# Edits to a minibinder against aspartate 1-decarboxylase

Target, aspartate 1-decarboxylase from Planctomycetota: MVSEDLPTLYPMLREVLHSKIHRATVTAALPEYVGSITIDEDWLRMVGMRVSDKVAVANCRNGARFETYVFRGEPGSKKIEVNGAAAHLVEPGDKVIIMHYALMSDDEYAGHEPKVLVMSEKGGVKETLSYKPGPAPMKTAAKKSGGKRAAATTPKKKAK

Starting binder, 77 residues: MSTRQIVNRVRRILYDLDDILGEAWRRKAEAESEEVAKLYNEAADSVIEAARPVFDILKQFEAILRELEAMGGSDAD

Predicted starting complex, target first:
């Protein structure tokens, strides 16, 4: 493998996926309200999104893309409400992908496991995914000791 | 106060409003009567209404902060 001389003098932050809610069903579009997306609190807690986090939203029906801020919806309400000017980009019943990006250093990113909530067609939670880094690439025989403590110590993941 | 400090302060206000909202919903769910539950629901709606313009303030100061950083100095107001 060819090594490159990379600038290493200053830590760089990468904007990477922190968490995602995949194919959530829009329950209301409210153009008269201040720009935000109201999301059921239970779902926010499952993926670690917080009020005022900026999220990117993609509409699966029409391909529209916009950014907005998270607002908390009543727990158990199943609300996905798009407020403000972005409300013109969705209709109730539309499926949207809600993506939260965060700034991470290389070290933080290497250990990061995005949480993804996959929604059912009926608007409930179908499954929760947590991406885990794969095992370190296998090294050629010259150096065997560099392995990470990957897979053998992975805690049992809770299915939901 | 720096512009970044102002942004952080607005986020803190949103977190406080969000805490109050959560409490109102918890009390609505635990209410002993429908009348009390309705009052907590109305209180939650009021918190939502109060929070909406605070989001607008946050967007405004975040835009200001980005403009100042593009000019090479985030400490100046």
């Amino acid at each position: 493998m060819v090594s490159e001389d990379l600038p290493t003098l200053y830590p760089m932050l990468r904007e990477v996926l922190h968490s995602k809610i995949h194919r959530a069903t829009v329950t209301a579009a409210l153009p008269e309200y201040v720009g935000s997306i109201t999301i059921d609190e239970d779902w926010l807690r499952m993926v670690g999104m917080r009020v005022s986090d900026k999220v990117a939203v993609a509409n699966c029906r029409n391909g529209a893309r916009f950014e907005t801020y998270v607002f908390r919806g009543e727990p158990g309400s199943k609300k996905i409400e798009v407020n403000g000017a972005a409300a013109h980009l969705v209709e109730p019943g539309d499926k949207v992908i809600i993506m939260h990006y965060a700034l991470m250093s290389d070290d933080e990113y290497a250990g990061h496991e995005p949480k993804v909530l996959v929604m059912s067609e009926k608007g409930g939670v179908k499954e929760t995914l947590s991406y885990k880094p794969g095992p370190a690439p296998m090294k050629t025989a010259a150096k065997k000791s560099g392995g990470k403590r990957a897979a053998a110590t992975t805690p049992k993941k809770k299915a939901k | 106060m720096s512009t970044r400090q102002i942004v952080n302060r607005v986020r803190r206000i949103l977190y406080d409003l969000d805490d109050i909202l959560g409490e109102a919903w918890r009390r609505k769910a635990e209410a002993e009567s429908e009348e009390v539950a309705k009052l907590y629901n109305e209180a939650a709606d009021s918190v939502i209404e109060a929070a909406r313009p605070v989001f607008d303030i946050l967007k405004q100061f975040e835009a200001i902060l980005r403009e100042l950083e593009a000019m090479g100095g985030s400490d100046a107001d």

The site spanned strands and loops of the target. Binder helix 1 lay against target R50 to S52 and R72 to P75, while helix 2 faced target Y33 to G35, S52, Y69 and F71. None of these binders was made or assayed; all structures and outcomes were computed. Each variant was built on the template, the best design up to that point.

(1) R66→T replaced a helix 2 arginine lying near the like charge of target K54. Predicted affinity was maintained, and the template stayed. T66 made no stable contact, suggesting that the repulsion it removed had cost little.

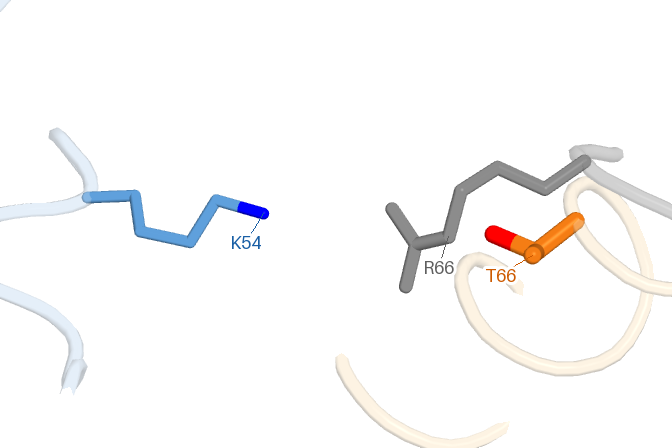
R66→T beside target K54, with the old side chain gray, the new one orange and target residues blue. Dashes in these pictures mark polar contacts in a single prediction; only those that persist from model to model count as bonds in the text.

(2) Y15→K, I48→K and E62→L replaced residues that touched target R50, touched target F71 and hydrogen-bonded to target Y69, respectively. With these edits, modelled binding weakened, and they were dropped. The variant could not be placed reliably, and no single edit could be blamed.

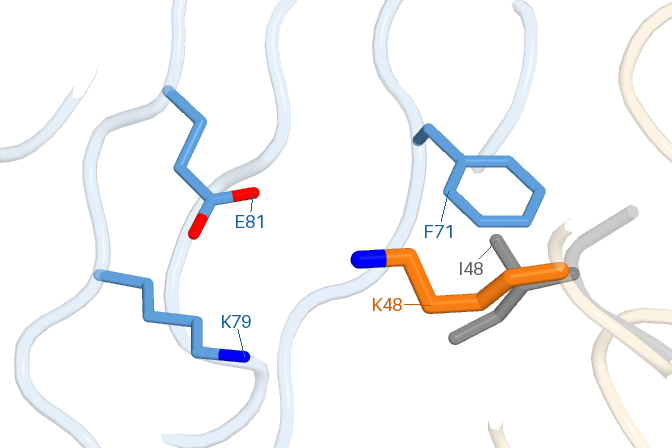
I48→K with target F71, K79 and E81.

(3) R11→Y replaced a helix 1 arginine hydrogen-bonded to the backbone and side chain of target S52. The binder was expected to grip more loosely, so R11 stayed. No dependable pose emerged; the stiffer tyrosine probably could not reproduce those bonds.

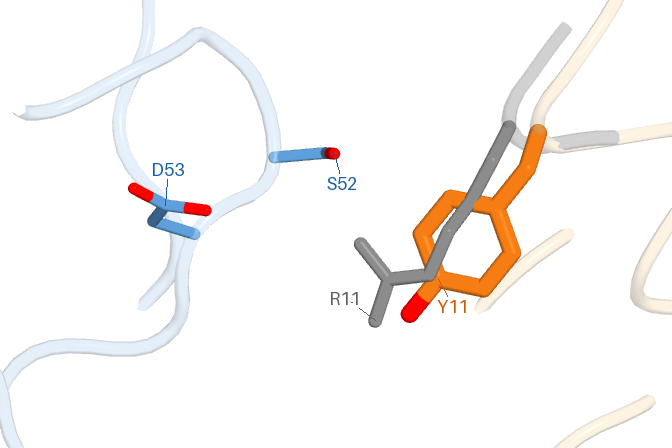
R11→Y with target S52 and D53.

(4) Y15→D put an acid where a helix 1 ring had rested against target R50. The model suggested that this hindered recognition, and Y15 stayed. The pose was uncertain, but an opposite charge apparently could not substitute for the ring's packing against arginine.

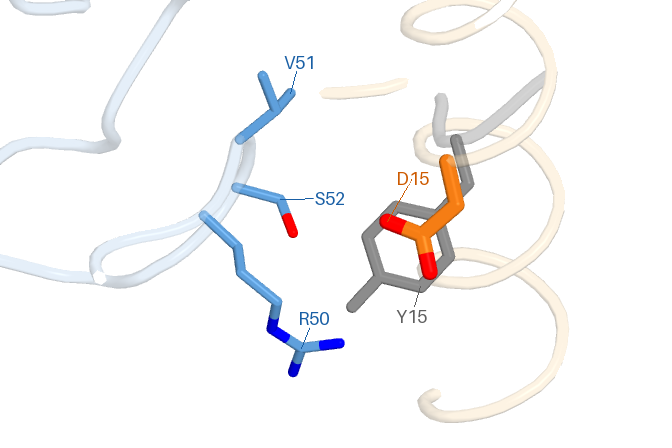
Y15→D with target R50, V51 and S52.

(5) W25→F shrank the helix 1 ring covering target R72, G73, E74 and P75. This variant was predicted to bind more tightly and became the template. F25 kept all those contacts but G73, and binder L21 now reached target R72. The smaller ring may have let the helix settle closer.

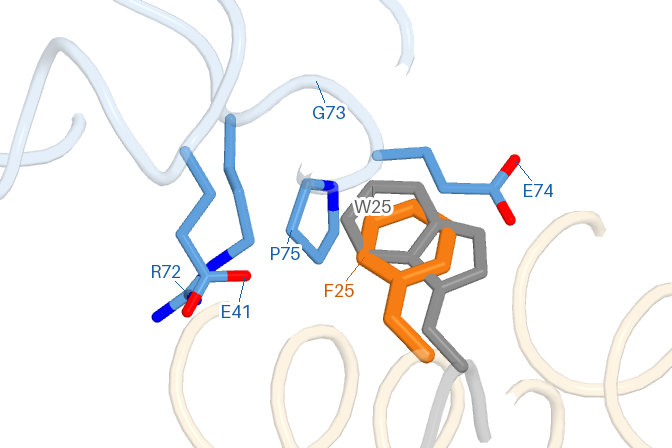
W25→F with target E41 and R72 to P75.

(6) F25→E exchanged that ring, which touched target R72, E74 and P75, for a carboxylate. Computed affinity fell sharply, and the edit was discarded. No reliable pose was found. Glutamate probably sacrificed the packing while bringing a like charge toward target E74.

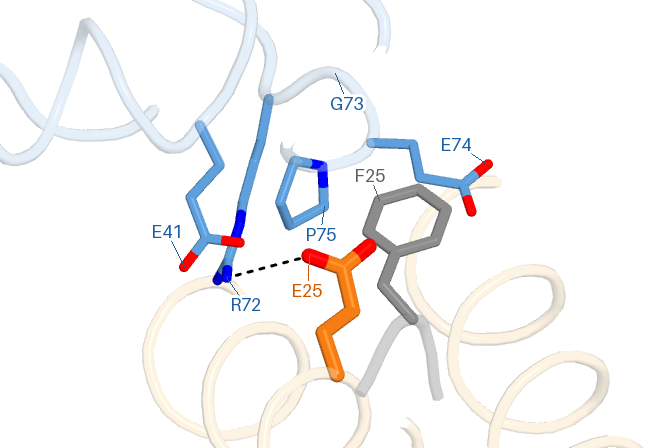
F25→E with target E41 and R72 to P75.

(7) Y15→A, K59→R and E62→K removed the ring lying on target R50 and V51 and altered two helix 2 contacts with target Y69. Modelled binding weakened greatly, and the template stayed. The pose was unresolved. Losing Y15 fit the earlier results at that position, though the other edits may have contributed.

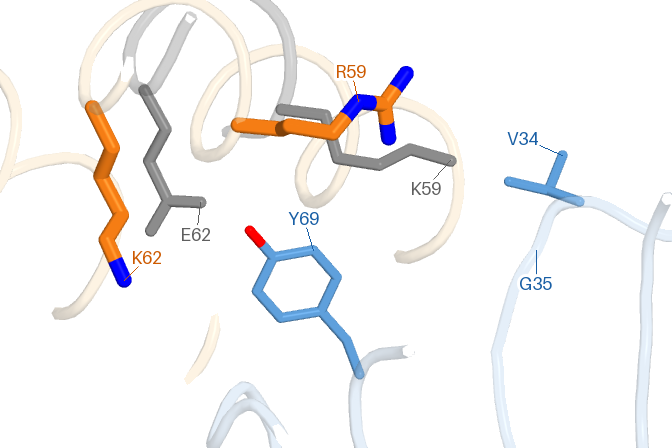
K59→R and E62→K with target V34, G35 and Y69.

(8) G22→A added a methyl group where helix 1 only grazed target E41 and R72. The binder was expected to grip more tightly, and this variant became the template. A22 rested against target R72, and binder F55 regained contact with target V34. Alanine probably filled a small gap and may have steadied the helix.

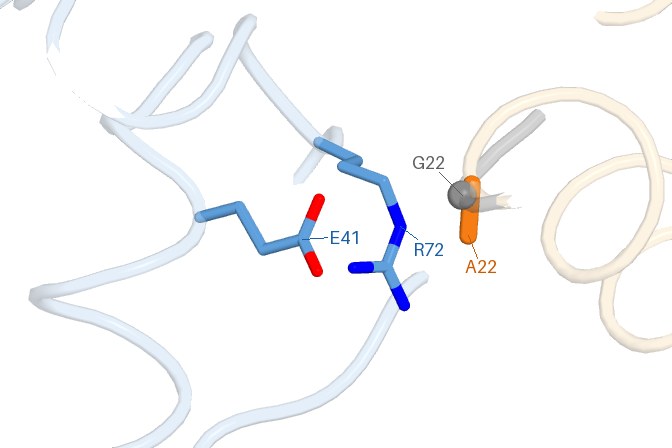
G22→A with target E41 and R72.

(9) F55→H placed a polar ring on helix 2, where phenylalanine touched target V34, V51, S52, Y69 and F71. The model suggested that recognition suffered greatly, so F55 stayed. H55 reached only target Y69 and F71, and binder A51 lost target F71. Here, histidine apparently surrendered packing without a compensating hydrogen bond.

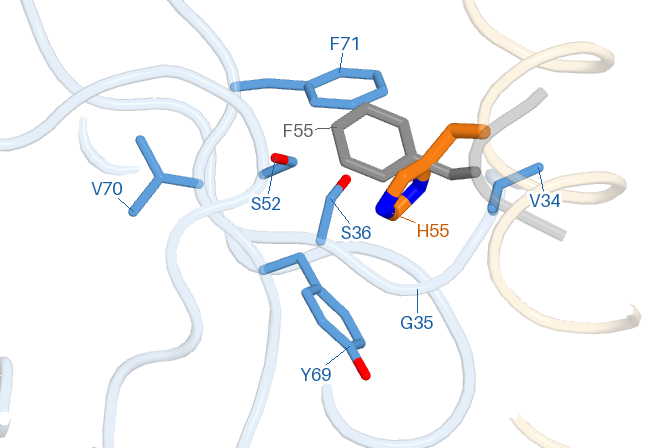
F55→H with target V34, S52, Y69 and F71.

(10) R52→F replaced a helix 2 arginine lying against target Y33 and V34. This variant was predicted to bind less tightly and was set aside. F52 touched the same residues, but binder F55 lost target V34, so the new ring may have disturbed its neighbor without adding a contact.

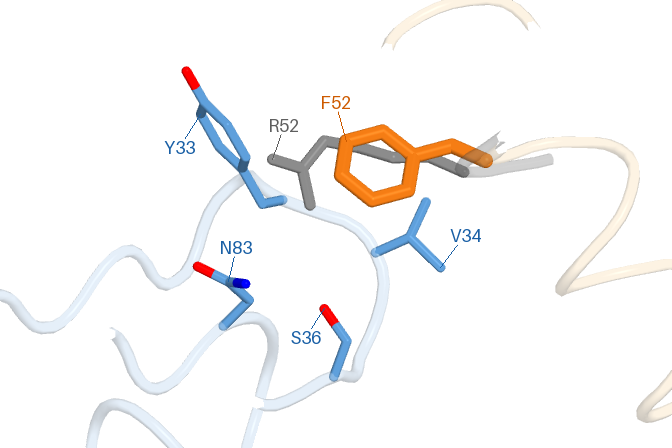
R52→F with target Y33, V34, S36 and N83.

(11) F25→Y, R52→F and D56→M changed the ring over target R72 to P75 and two residues touching target V34. Predicted affinity increased, and all three edits entered the template. Y25 and M56 kept their predecessors' contacts, while F52 traded target Y33 for F71. Binder L14 gained target V51, although binder I48 and A51 left target F71 and binder R11 lost a hydrogen bond to target S52. The combination may have reseated the binder to suit F52, but no edit could be credited alone.

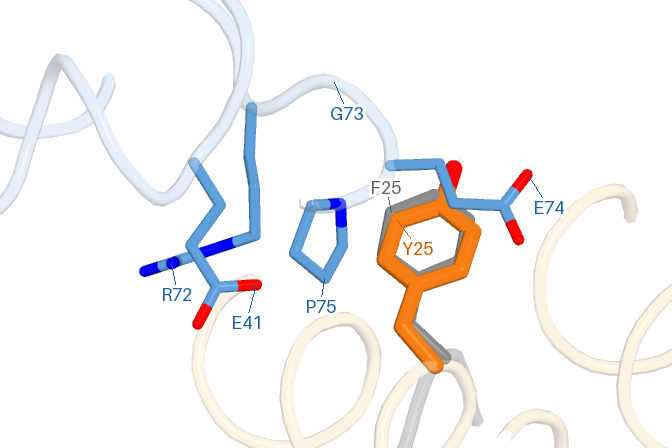
F25→Y with target E41 and R72 to P75.

(12) D18→E, A22→R and K59→L altered a salt bridge to target R72, a small contact with that arginine, and a contact with target Y69. Modelled binding weakened markedly, and none was kept. The binder had no dependable placement. Crowding or repulsion at target R72 was a plausible but unisolated cause.

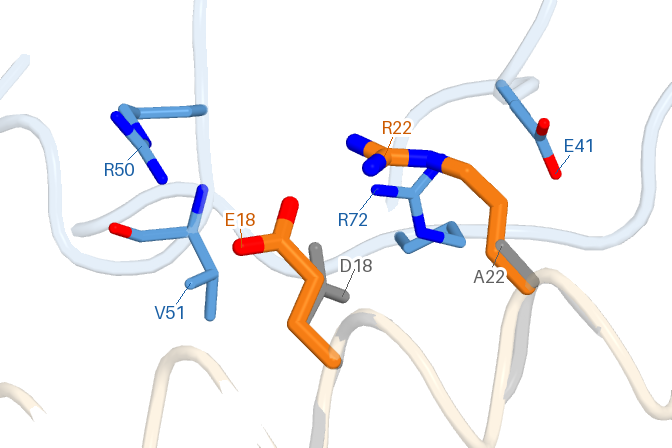
D18→E and A22→R, laid onto the template's pose, with target E41, R50, V51 and R72.

(13) Y15→F, A22→V and F52→E changed residues touching target R50 and V51, target R72, and target V34 and F71, respectively. The expected grip was far looser, and the template stayed. No pose could be trusted. A charge on the nonpolar patch or a branched residue at binder position 22 might have been responsible.

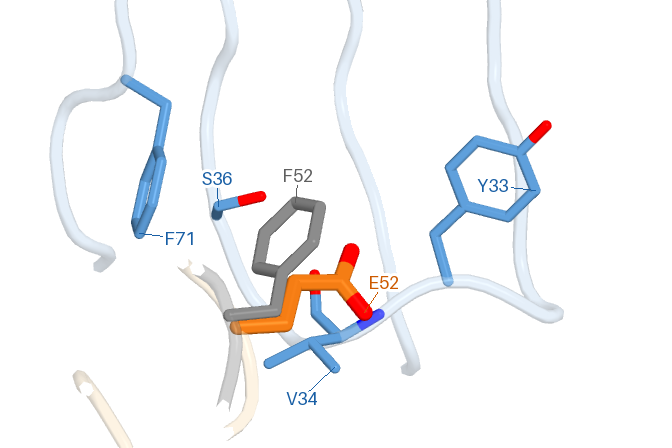
F52→E, laid onto the template's pose, with target Y33, V34, S36 and F71.

(14) F55→H was applied to the newer template, in which F55 touched target S52, Y69 and F71. The model suggested that recognition was about unchanged, and F55 stayed. H55 kept those contacts and hydrogen-bonded to target S52. Compared with variant 9, there was less packing to lose, and the bond probably offset the cost of a polar ring.

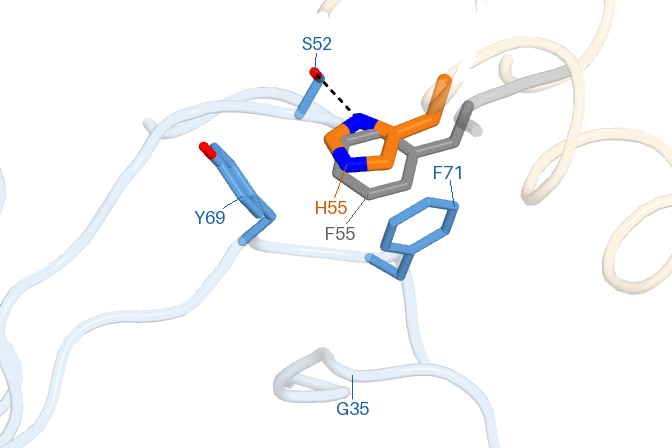
F55→H with target G35, S52, Y69 and F71.

(15) Y25→K put a flexible cation in place of the ring over target R72 to P75. This variant was predicted to bind far less tightly and was dropped. Its pose was uncertain. Since both charges had fared badly here, ring packing seemed more important than charge pairing.

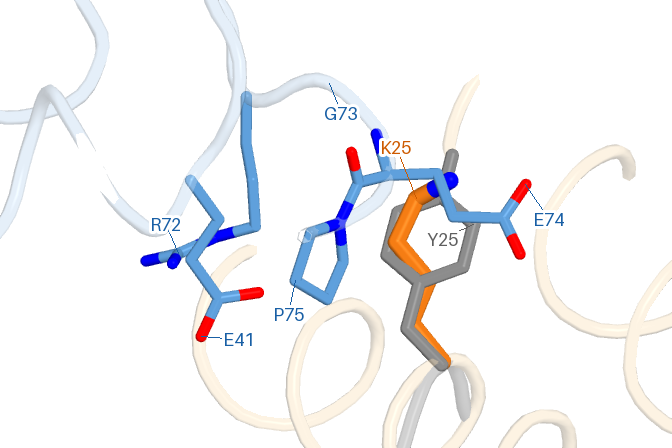
Y25→K, laid onto the template's pose, with target E41 and R72 to P75.

(16) D45→K, F55→H and M56→D all lay on helix 2. D45 had no stable contact, F55 touched target S52, Y69 and F71, and M56 touched target V34. Computed affinity increased, and the variant became the template. H55 kept the packing, binder H55 and K59 both hydrogen-bonded to target S52, and binder F52 gained target S36. Neither K45 nor D56 steadily engaged the target. The new bonds probably helped, but F55→H alone had been neutral, and the contacts did not explain how the other edits contributed.

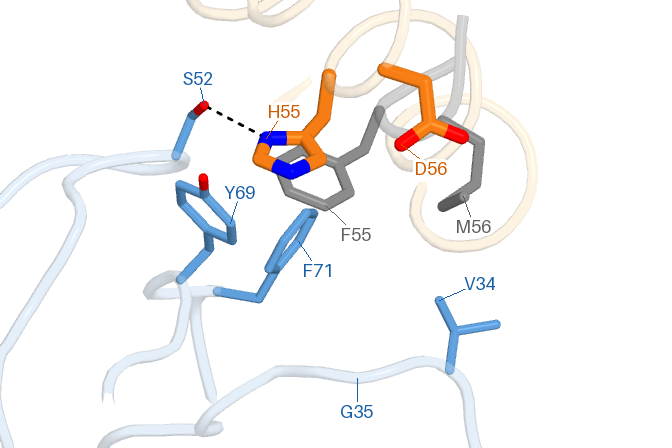
F55→H and M56→D with target V34, G35, S52, Y69 and F71.

Variant 16 was the best overall, with a confidently modelled interface and far better predicted binding than the start. Its net edits were G22→A, W25→Y, D45→K, R52→F and F55→H.

Final binder: MSTRQIVNRVRRILYDLDDILAEAYRRKAEAESEEVAKLYNEAAKSVIEAAFPVHDILKQFEAILRELEAMGGSDAD

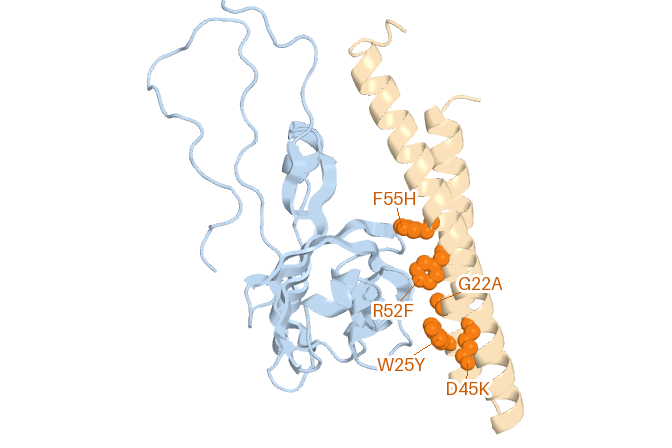
The final complex, with the target pale blue, the binder pale orange and side chains that differ from the start as orange spheres.

On binder helix 1, the predictions favored surrounding target R72 with an acid at 18, leucine at 21, a small alanine at 22 and phenylalanine or tyrosine at 25. Binder Y15 and L14 covered the target's R50 and V51 loop, and binder K28 paired with target E74, although positions 14, 21 and 28 were never varied.

On helix 2, they favored rings at 52 and 55 over target V34, Y69 and F71, with binder H55 and K59 hydrogen-bonding to target S52. Both F52 and H55 depended on context, appearing in improved designs only alongside other edits. The predictions disfavored either charge at binder position 25, loss of the ring at 15 and tyrosine at 11. Larger residues at 22 and an acid at 52 also looked best avoided, though they were tried only in combinations.